User: A phenylalanine on a strand of bacterial acylphosphatase, beside a helix rich in charged residues, marks the site for this antibody Fv.

Target: MMQTLQINVKGKVQGVTYRETTRRKAVTLGLTGTVENLNNGDVLIIATGEQDILEGFVRWCHKGPQLASVSDVSFTEIPIRQFTGFSIKK

Starting Fv: VH: EVQLQESGPSLVKPSQTLSLTCSVTGDSIDQNLRSWIRKFPGNKLEYMGYIFLFIATNYHPSLKSRISITRDTSKNQYYLQLNSVTTEDTATYYCARYTNIYWGQGTSVTVSS VL: DIVLTQSPATLSVTPGDSVSLSCRASQSTDMYLHWYQQKSHESPRLLIKYADERVSGIPSRFSGSGSGTDFTLSINSVETEDFGMYFCQQIEEKPSTFGGGTKLEIK

Modelled complex:
Amino acid sequence: MMQTLQINVKGKVQGVTYRETTRRKAVTLGLTGTVENLNNGDVLIIATGEQDILEGFVRWCHKGPQLASVSDVSFTEIPIRQFTGFSIKK
Amino acid sequence: EVQLQESGPSLVKPSQTLSLTCSVTGDSIDQNLRSWIRKFPGNKLEYMGYIFLFIATNYHPSLKSRISITRDTSKNQYYLQLNSVTTEDTATYYCARYTNIYWGQGTSVTVSS
Amino acid sequence: DIVLTQSPATLSVTPGDSVSLSCRASQSTDMYLHWYQQKSHESPRLLIKYADERVSGIPSRFSGSGSGTDFTLSINSVETEDFGMYFCQQIEEKPSTFGGGTKLEIK
Repeated sequence: MMQTLQINVKGKVQGVTYRETTRRKAVTLGLTGTVENLNNGDVLIIATGEQDILEGFVRWCHKGPQLASVSDVSFTEIPIRQFTGFSIKK
Repeated sequence: EVQLQESGPSLVKPSQTLSLTCSVTGDSIDQNLRSWIRKFPGNKLEYMGYIFLFIATNYHPSLKSRISITRDTSKNQYYLQLNSVTTEDTATYYCARYTNIYWGQGTSVTVSS
Repeated sequence: DIVLTQSPATLSVTPGDSVSLSCRASQSTDMYLHWYQQKSHESPRLLIKYADERVSGIPSRFSGSGSGTDFTLSINSVETEDFGMYFCQQIEEKPSTFGGGTKLEIK
């Protein structure tokens, strides 16, 4: 079943390659969507894919790249959105 | 601040249903993954299962026939129901949020006649 | 199910000693392994996430290493507050599973 998640990542997550690493991970998993830095220091991800793949992706978001220090990951489902790939927004 | 608190009976008779509540403050349970974990006498931990977003549940295979994890978003609570309990279900029960940084304090349940 | 085998089952030490606790998995968990401390009458406390990432607020004397099937939790210069149970958990495959624990006790 295809779903779209809104994922908010808190911590030391900007300026640590989080967005580019997220894009690469998402592409490897066959997910589509976007990742962007928010003004409050968080990273926002919108990801569309199969439920089991999205569950594993959220697990990865809690880890992130080596330089990141993830303190929290929040996620919820939003209405399905279609994307042609996975891109960095800004 | 996120806080989780288990509540329910401390004593349940064999063959009855164990029902526990996790009350959550500082966070919305319609976000993230909400789980139940138990610790047996002898310090063995078992990940019982979780509820994900759309009432999608995942249960430990050995419990699948008798476990139910449900939620009530209006009360910001989620629940464990374990049917047909035996003395082997005696344990301390914890609710937790993924990535298991947030745990409840635990509630001790004894199954005995 | 992925079985996690922790060794030793009990480790008796004097404060100030440095120790290593082992967790071995029956199949690869990649980096998806966590370490917990649980003291008497307390909930488990996450110490190390994803094999080697110390959680904010955990003392630097705790460190984790390993990947795949062989993981180690190290405590450099054990303090009296460190005595208790230590568990590993894998989150690579469903169902998530825990090791049997290592009891760290005062000699």

How do they meet?

Expert: Every structure and outcome here is a prediction, with no measured affinity behind it. HC and LC mark the antibody's heavy and light chains, each numbered sequentially; residues without a chain label are the target's.

HC Asn32 hydrogen-bonds to the backbone of that phenylalanine, Phe75, while HC Phe52 and HC Leu53 rest against it. Around them, HC Arg97 forms a salt bridge with Asp72, LC Glu53 with Lys63, and LC Lys94 with Asp52 and Glu55.

User: What does HC Leu33→Ile do?

Expert: Predicted binding is about the same, so the starting design remains the current lead. Leucine only grazes Phe75, and isoleucine's closer packing brings no clear benefit.

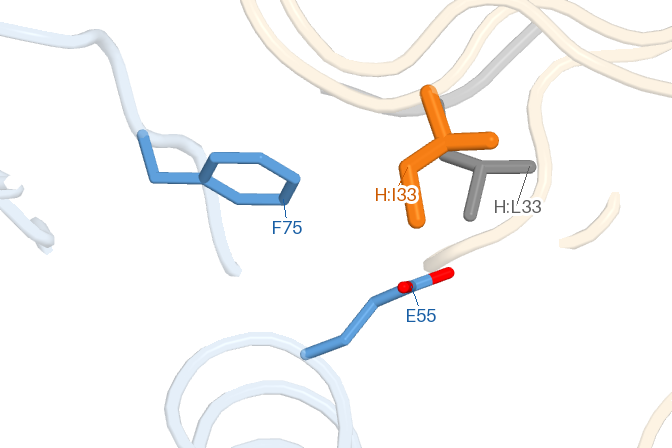
HC Leu33→Ile near Glu55 and Phe75, with the old side chain gray, the new one orange and target residues blue. These views use one predicted model apiece and draw its polar contacts as dashes; the discussion ignores those that don't recur across predictions.

User: And HC Asp30→Glu?

Expert: This candidate is a comparable predicted binder and is not kept. A faint contact with Thr76 becomes a hydrogen bond involving backbone, with the negative charge preserved.

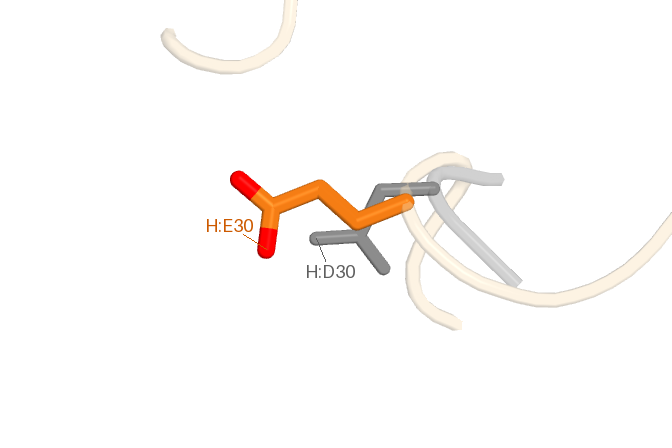
HC Asp30→Glu, with no target residue close enough to draw.

User: What about HC Thr99→Ser?

Expert: Predicted binding holds level, and threonine stays. Both residues lie against His62 on the helix; serine adds a hydrogen bond to it, to little effect.

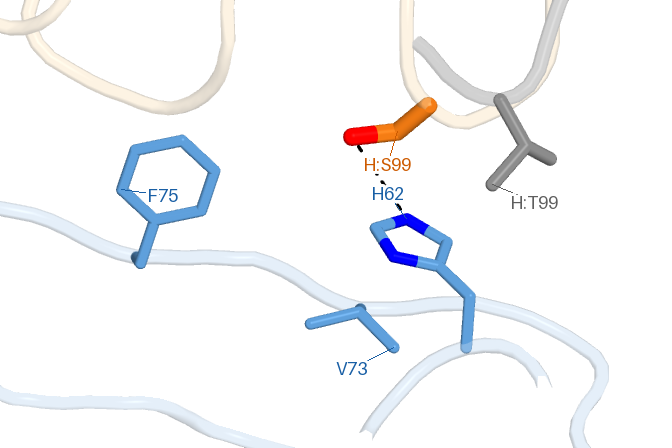
HC Thr99→Ser near His62, Val73 and Phe75.

User: How does HC Phe52→Trp fare?

Expert: It gives a better predicted binder, which becomes the current lead. In this CDR-H2 position, phenylalanine touches Gln51, Glu55 and Phe75. The larger indole keeps those, reaches Leu5 and Leu54, and hydrogen-bonds to Gln3. Fuller coverage of the hydrophobic patch between helix and strands probably helps, though HC Arg97 and LC Lys49 also gain bonds to the target's backbone.

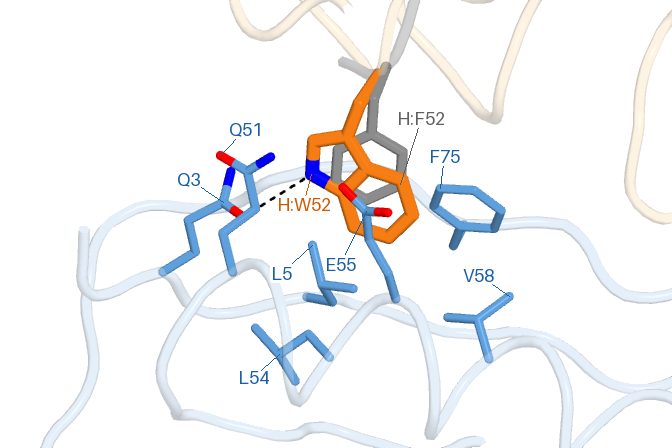
HC Phe52→Trp among Gln3, Leu5, Leu54 and Phe75.

User: What happens with HC Asn32→Ile?

Expert: The result is a far poorer predicted binder and is dropped. Asparagine in CDR-H1 lies against Ser74 and Phe75 and bonds to the latter's backbone. Isoleucine yields no reliable model of the complex, so its contacts are unknown. A branched, nonpolar side chain may suit this strand's exposed backbone badly.

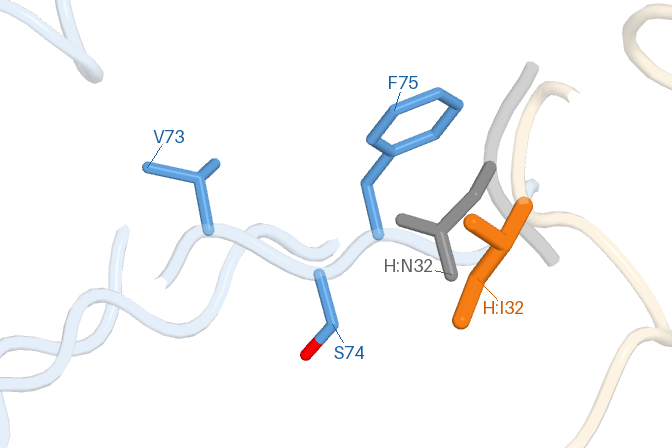
HC Asn32→Ile beside Val73, Ser74 and Phe75.

User: And HC Gln31→Arg?

Expert: It is neither a better nor a poorer predicted binder, so glutamine stays. Arginine trades packing against Phe75 and Thr76 for a hydrogen bond to Ser74, apparently an even exchange.

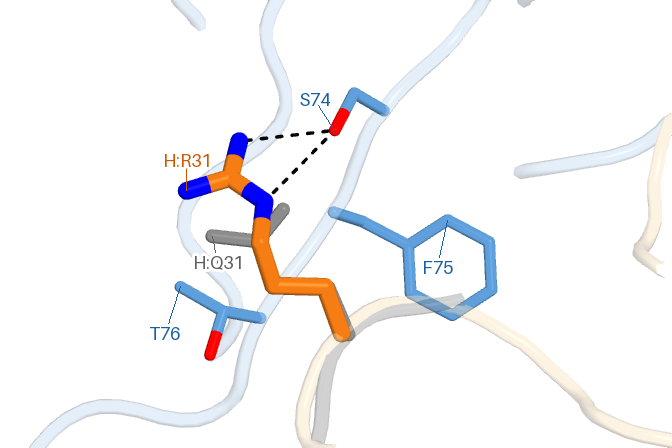
HC Gln31→Arg beside Ser74, Phe75 and Thr76.

User: What about LC Lys94→Arg?

Expert: Expected binding hardly moves, and the current lead stands. Lysine pairs with Glu55 in this model, while arginine bridges to Asp52 as well. Either positive group seems adequate for this acidic spot.

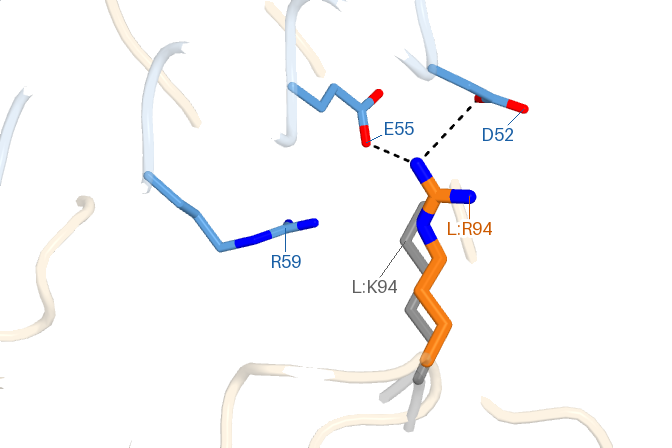
LC Lys94→Arg near Asp52, Glu55 and Arg59.

User: Suppose HC Gln31→Ser and HC Leu33→Val come together?

Expert: They make a similar predicted binder, and neither is kept. The short serine loosens contact with Phe75 and Thr76, while valine sits more snugly on Phe75 than leucine does. The effects may cancel, or both may be small.

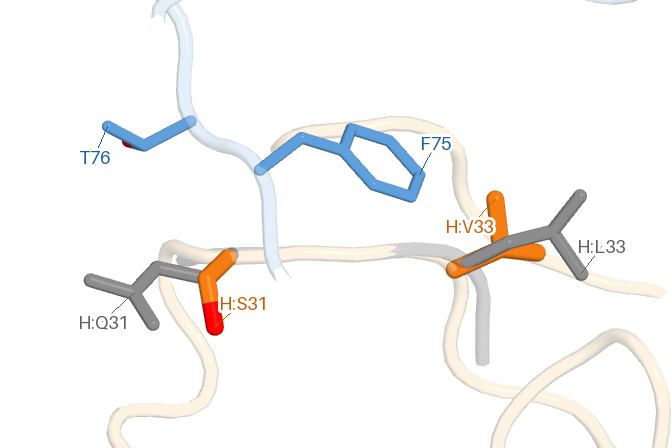
HC Gln31→Ser and HC Leu33→Val beside Phe75 and Thr76.

User: What does LC Tyr50→Gln do?

Expert: Modelled binding is essentially unchanged, so tyrosine remains. Glutamine likewise lies along His62 and Lys63 and bonds to the backbone of Arg59, adding a bond to that of Lys63. The ring appears dispensable in this CDR-L2 position.

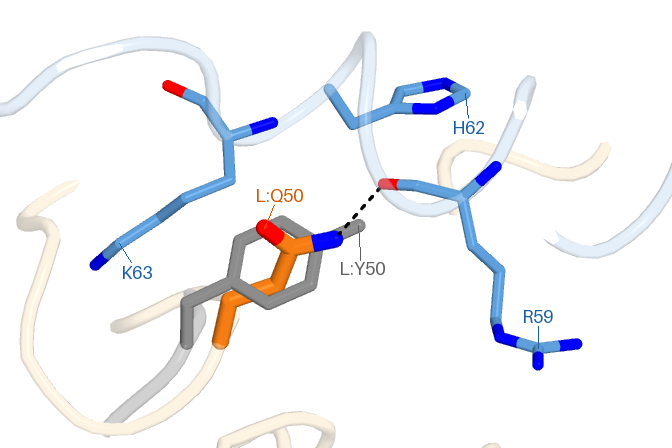
LC Tyr50→Gln against Arg59, His62 and Lys63.

User: And LC Tyr50→Lys?

Expert: That candidate is a poorer predicted binder and is set aside. Lysine bonds to the backbone of Lys63 and Ala68 but gives up tyrosine's packing and its bond to Arg59. The pose shifts, bringing LC Lys94 near the like-charged Arg59. Added positive charge plausibly sits badly against this basic stretch.

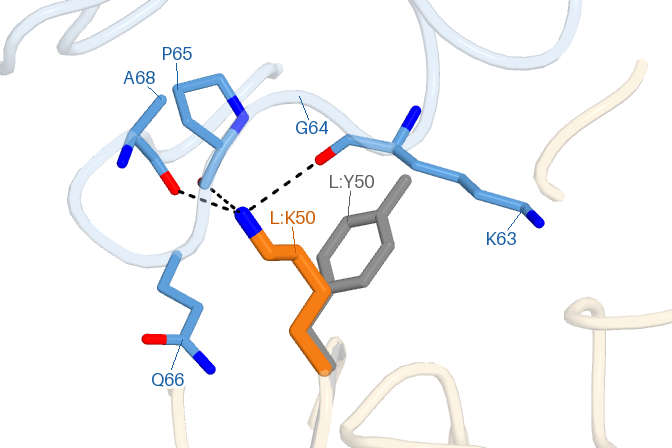
LC Tyr50→Lys near Lys63 and Ala68, with the old binder laid onto the new pose.

User: How about HC Leu53→Ile?

Expert: As a predicted binder it matches the current lead, which stays. Both isomers cover Phe75, Thr76 and Glu77, so the branching seems to matter little.

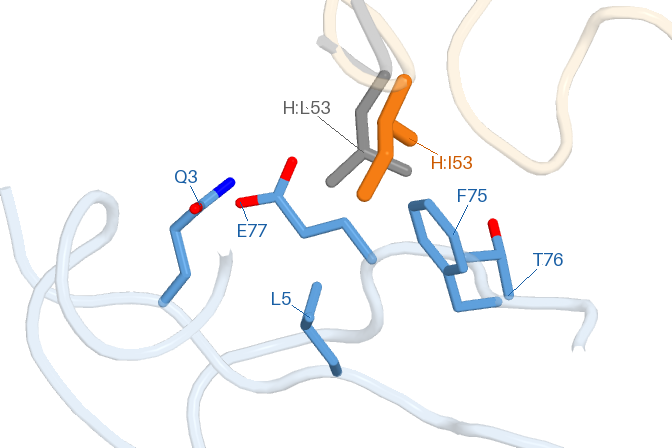
HC Leu53→Ile near Phe75, Thr76 and Glu77.

User: What comes of HC Ala56→Ser with HC Tyr98→Trp?

Expert: The pair makes a better predicted binder, and both changes carry forward. Serine turns a glancing contact with Gln51 into a hydrogen bond. In CDR-H3, where tyrosine only brushes Arg59, tryptophan spreads across Val58, Arg59 and Phe75, spanning helix and strand. Either change, or both, could account for the gain.

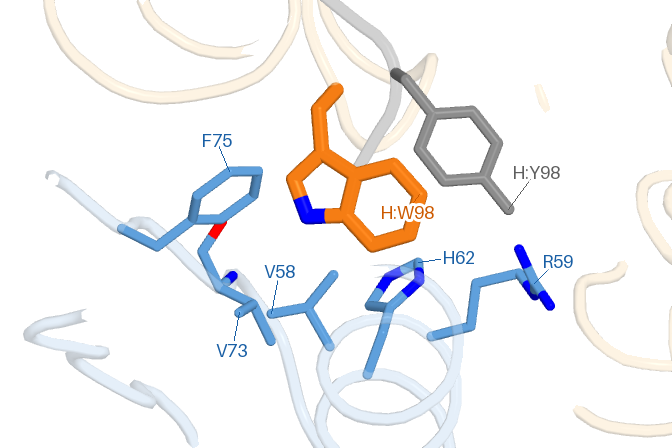
HC Tyr98→Trp among Val58, Arg59, His62 and Phe75.

User: What does HC Trp52→Phe do on this background?

Expert: It produces a poorer predicted binder, so tryptophan stays. Phenylalanine retains Gln51, Glu55 and Phe75 but loses Leu5, Leu54, Val58 and the bond to Gln3. In this pose, the smaller ring seems to leave the hydrophobic patch underfilled.

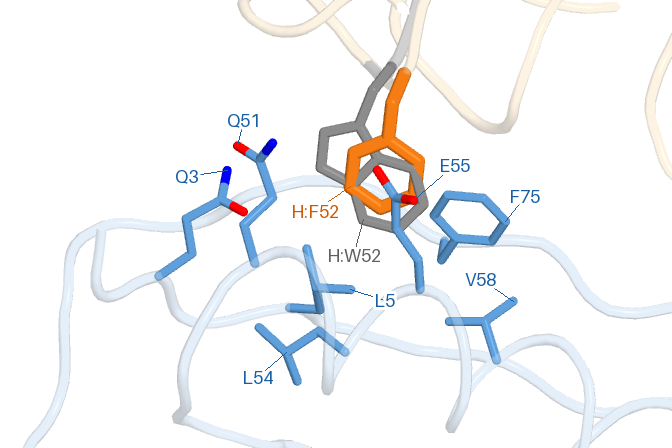
HC Trp52→Phe among Gln3, Leu5, Leu54, Val58 and Phe75.

User: And HC Asn32→His?

Expert: This is a far better predicted binder and takes over as the current lead. Histidine stays against Ser74 but bonds to the backbone of Val73 instead of Phe75. HC Gln31 now makes the backbone-to-backbone bond with Phe75 and also bonds to Thr76. The loop thus holds a longer stretch of strand, which may explain the gain even though HC Trp52 loses Gln3 and Val58.

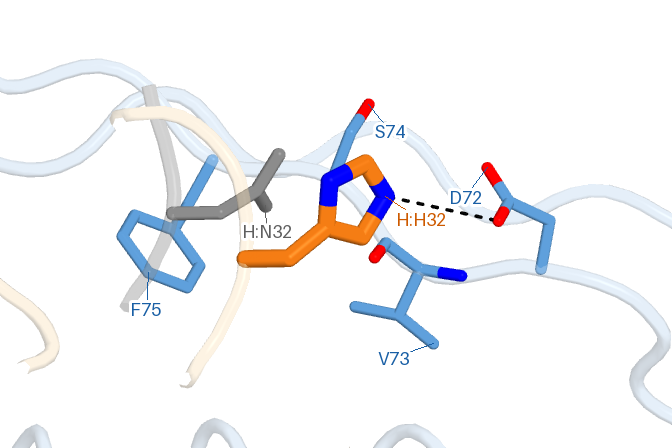
HC Asn32→His beside Asp72, Val73, Ser74 and Phe75.

User: With that histidine present, what does HC Trp52→Phe do?

Expert: Now it gives a better predicted binder and is adopted. Phenylalanine keeps tryptophan's contacts with Leu5, Gln51, Leu54, Glu55 and Phe75, and adds Val58. Nearby, HC Tyr50 gains a bond to Arg59, while HC Ser56 loses its bond to Gln51.

Only HC His32 distinguishes this candidate from the earlier one with the same change. It probably reseats the antibody so that the smaller ring covers the patch.

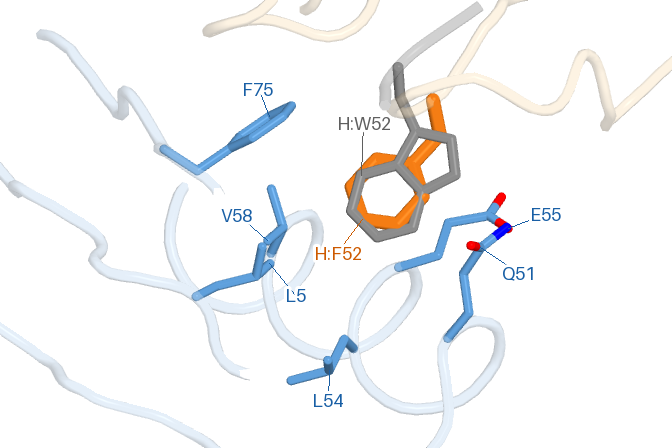
HC Trp52→Phe among Leu5, Leu54, Val58 and Phe75.

User: What about HC Gln31→Leu?

Expert: A poorer predicted binder results, and glutamine is retained. The backbone bond with Phe75 survives, but the packing there and the bond to Thr76 disappear. Leucine lacks a polar group, unlike the arginine and serine tolerated earlier, although those candidates predate the loop's new contacts.

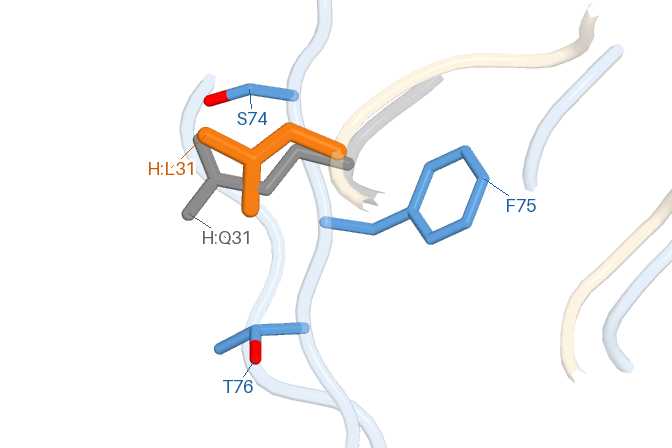
HC Gln31→Leu beside Ser74, Phe75 and Thr76.

User: How does HC Phe52→Leu fare?

Expert: It is a far poorer predicted binder and is not kept. Leucine touches Glu55 and Phe75 but misses Leu5, Gln51, Leu54 and Val58. Hydrophobicity without a ring's breadth seems insufficient.

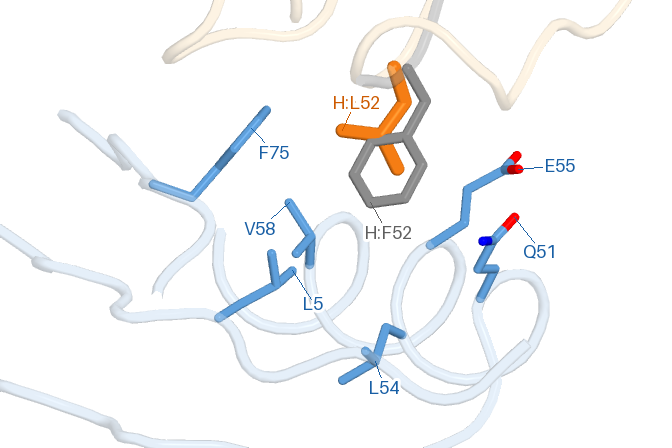
HC Phe52→Leu among Leu5, Leu54, Glu55 and Phe75.

User: And HC Phe52→Thr?

Expert: Threonine also makes a far poorer predicted binder, leaving the current lead in place. Of the ring's contacts only Glu55 remains, so this small, polar side chain presumably leaves the patch unfilled.

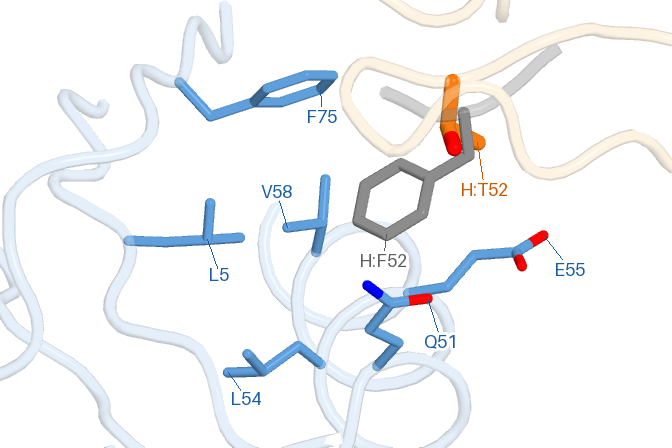
HC Phe52→Thr among Leu5, Glu55, Val58 and Phe75.

User: Which design comes out best overall?

Expert: The one carrying HC Asn32→His, HC Ala56→Ser and HC Tyr98→Trp, with HC Phe52 restored. It is a far better predicted binder than the start, and its interface is modelled with confidence.

Final Fv: VH: EVQLQESGPSLVKPSQTLSLTCSVTGDSIDQHLRSWIRKFPGNKLEYMGYIFLFISTNYHPSLKSRISITRDTSKNQYYLQLNSVTTEDTATYYCARWTNIYWGQGTSVTVSS VL: DIVLTQSPATLSVTPGDSVSLSCRASQSTDMYLHWYQQKSHESPRLLIKYADERVSGIPSRFSGSGSGTDFTLSINSVETEDFGMYFCQQIEEKPSTFGGGTKLEIK

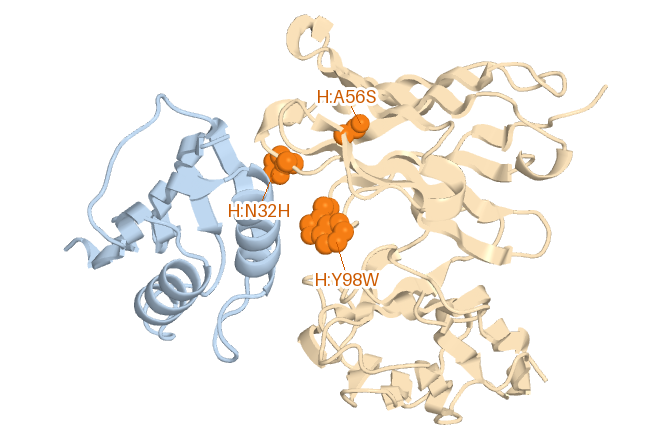
The final complex, with the target pale blue, the binder pale orange and side chains that differ from the start as orange spheres.

User: What does this target want from a binder?

Expert: The predictions favor an aromatic ring at HC 52, covering Leu5, Leu54, Val58 and Phe75. Its best size depends on context: tryptophan alongside HC Asn32, phenylalanine alongside HC His32. They also favor hydrogen bonds along the strand from Val73 to Thr76, supplied by HC His32 and HC Gln31.

On the helix, HC Trp98 lies against Arg59 and His62, though its benefit is seen only together with HC Ser56. LC 50 accepts tyrosine or glutamine. Salt bridges from HC Arg97, LC Glu53 and LC Lys94 persist, while conservative swaps at HC 30, 33, 53 and 99 make little difference.

The predictions argue against leucine or threonine at HC 52, isoleucine at HC 32 or leucine at HC 31 in place of the strand's polar partners, and lysine at LC 50, facing the basic end of the helix.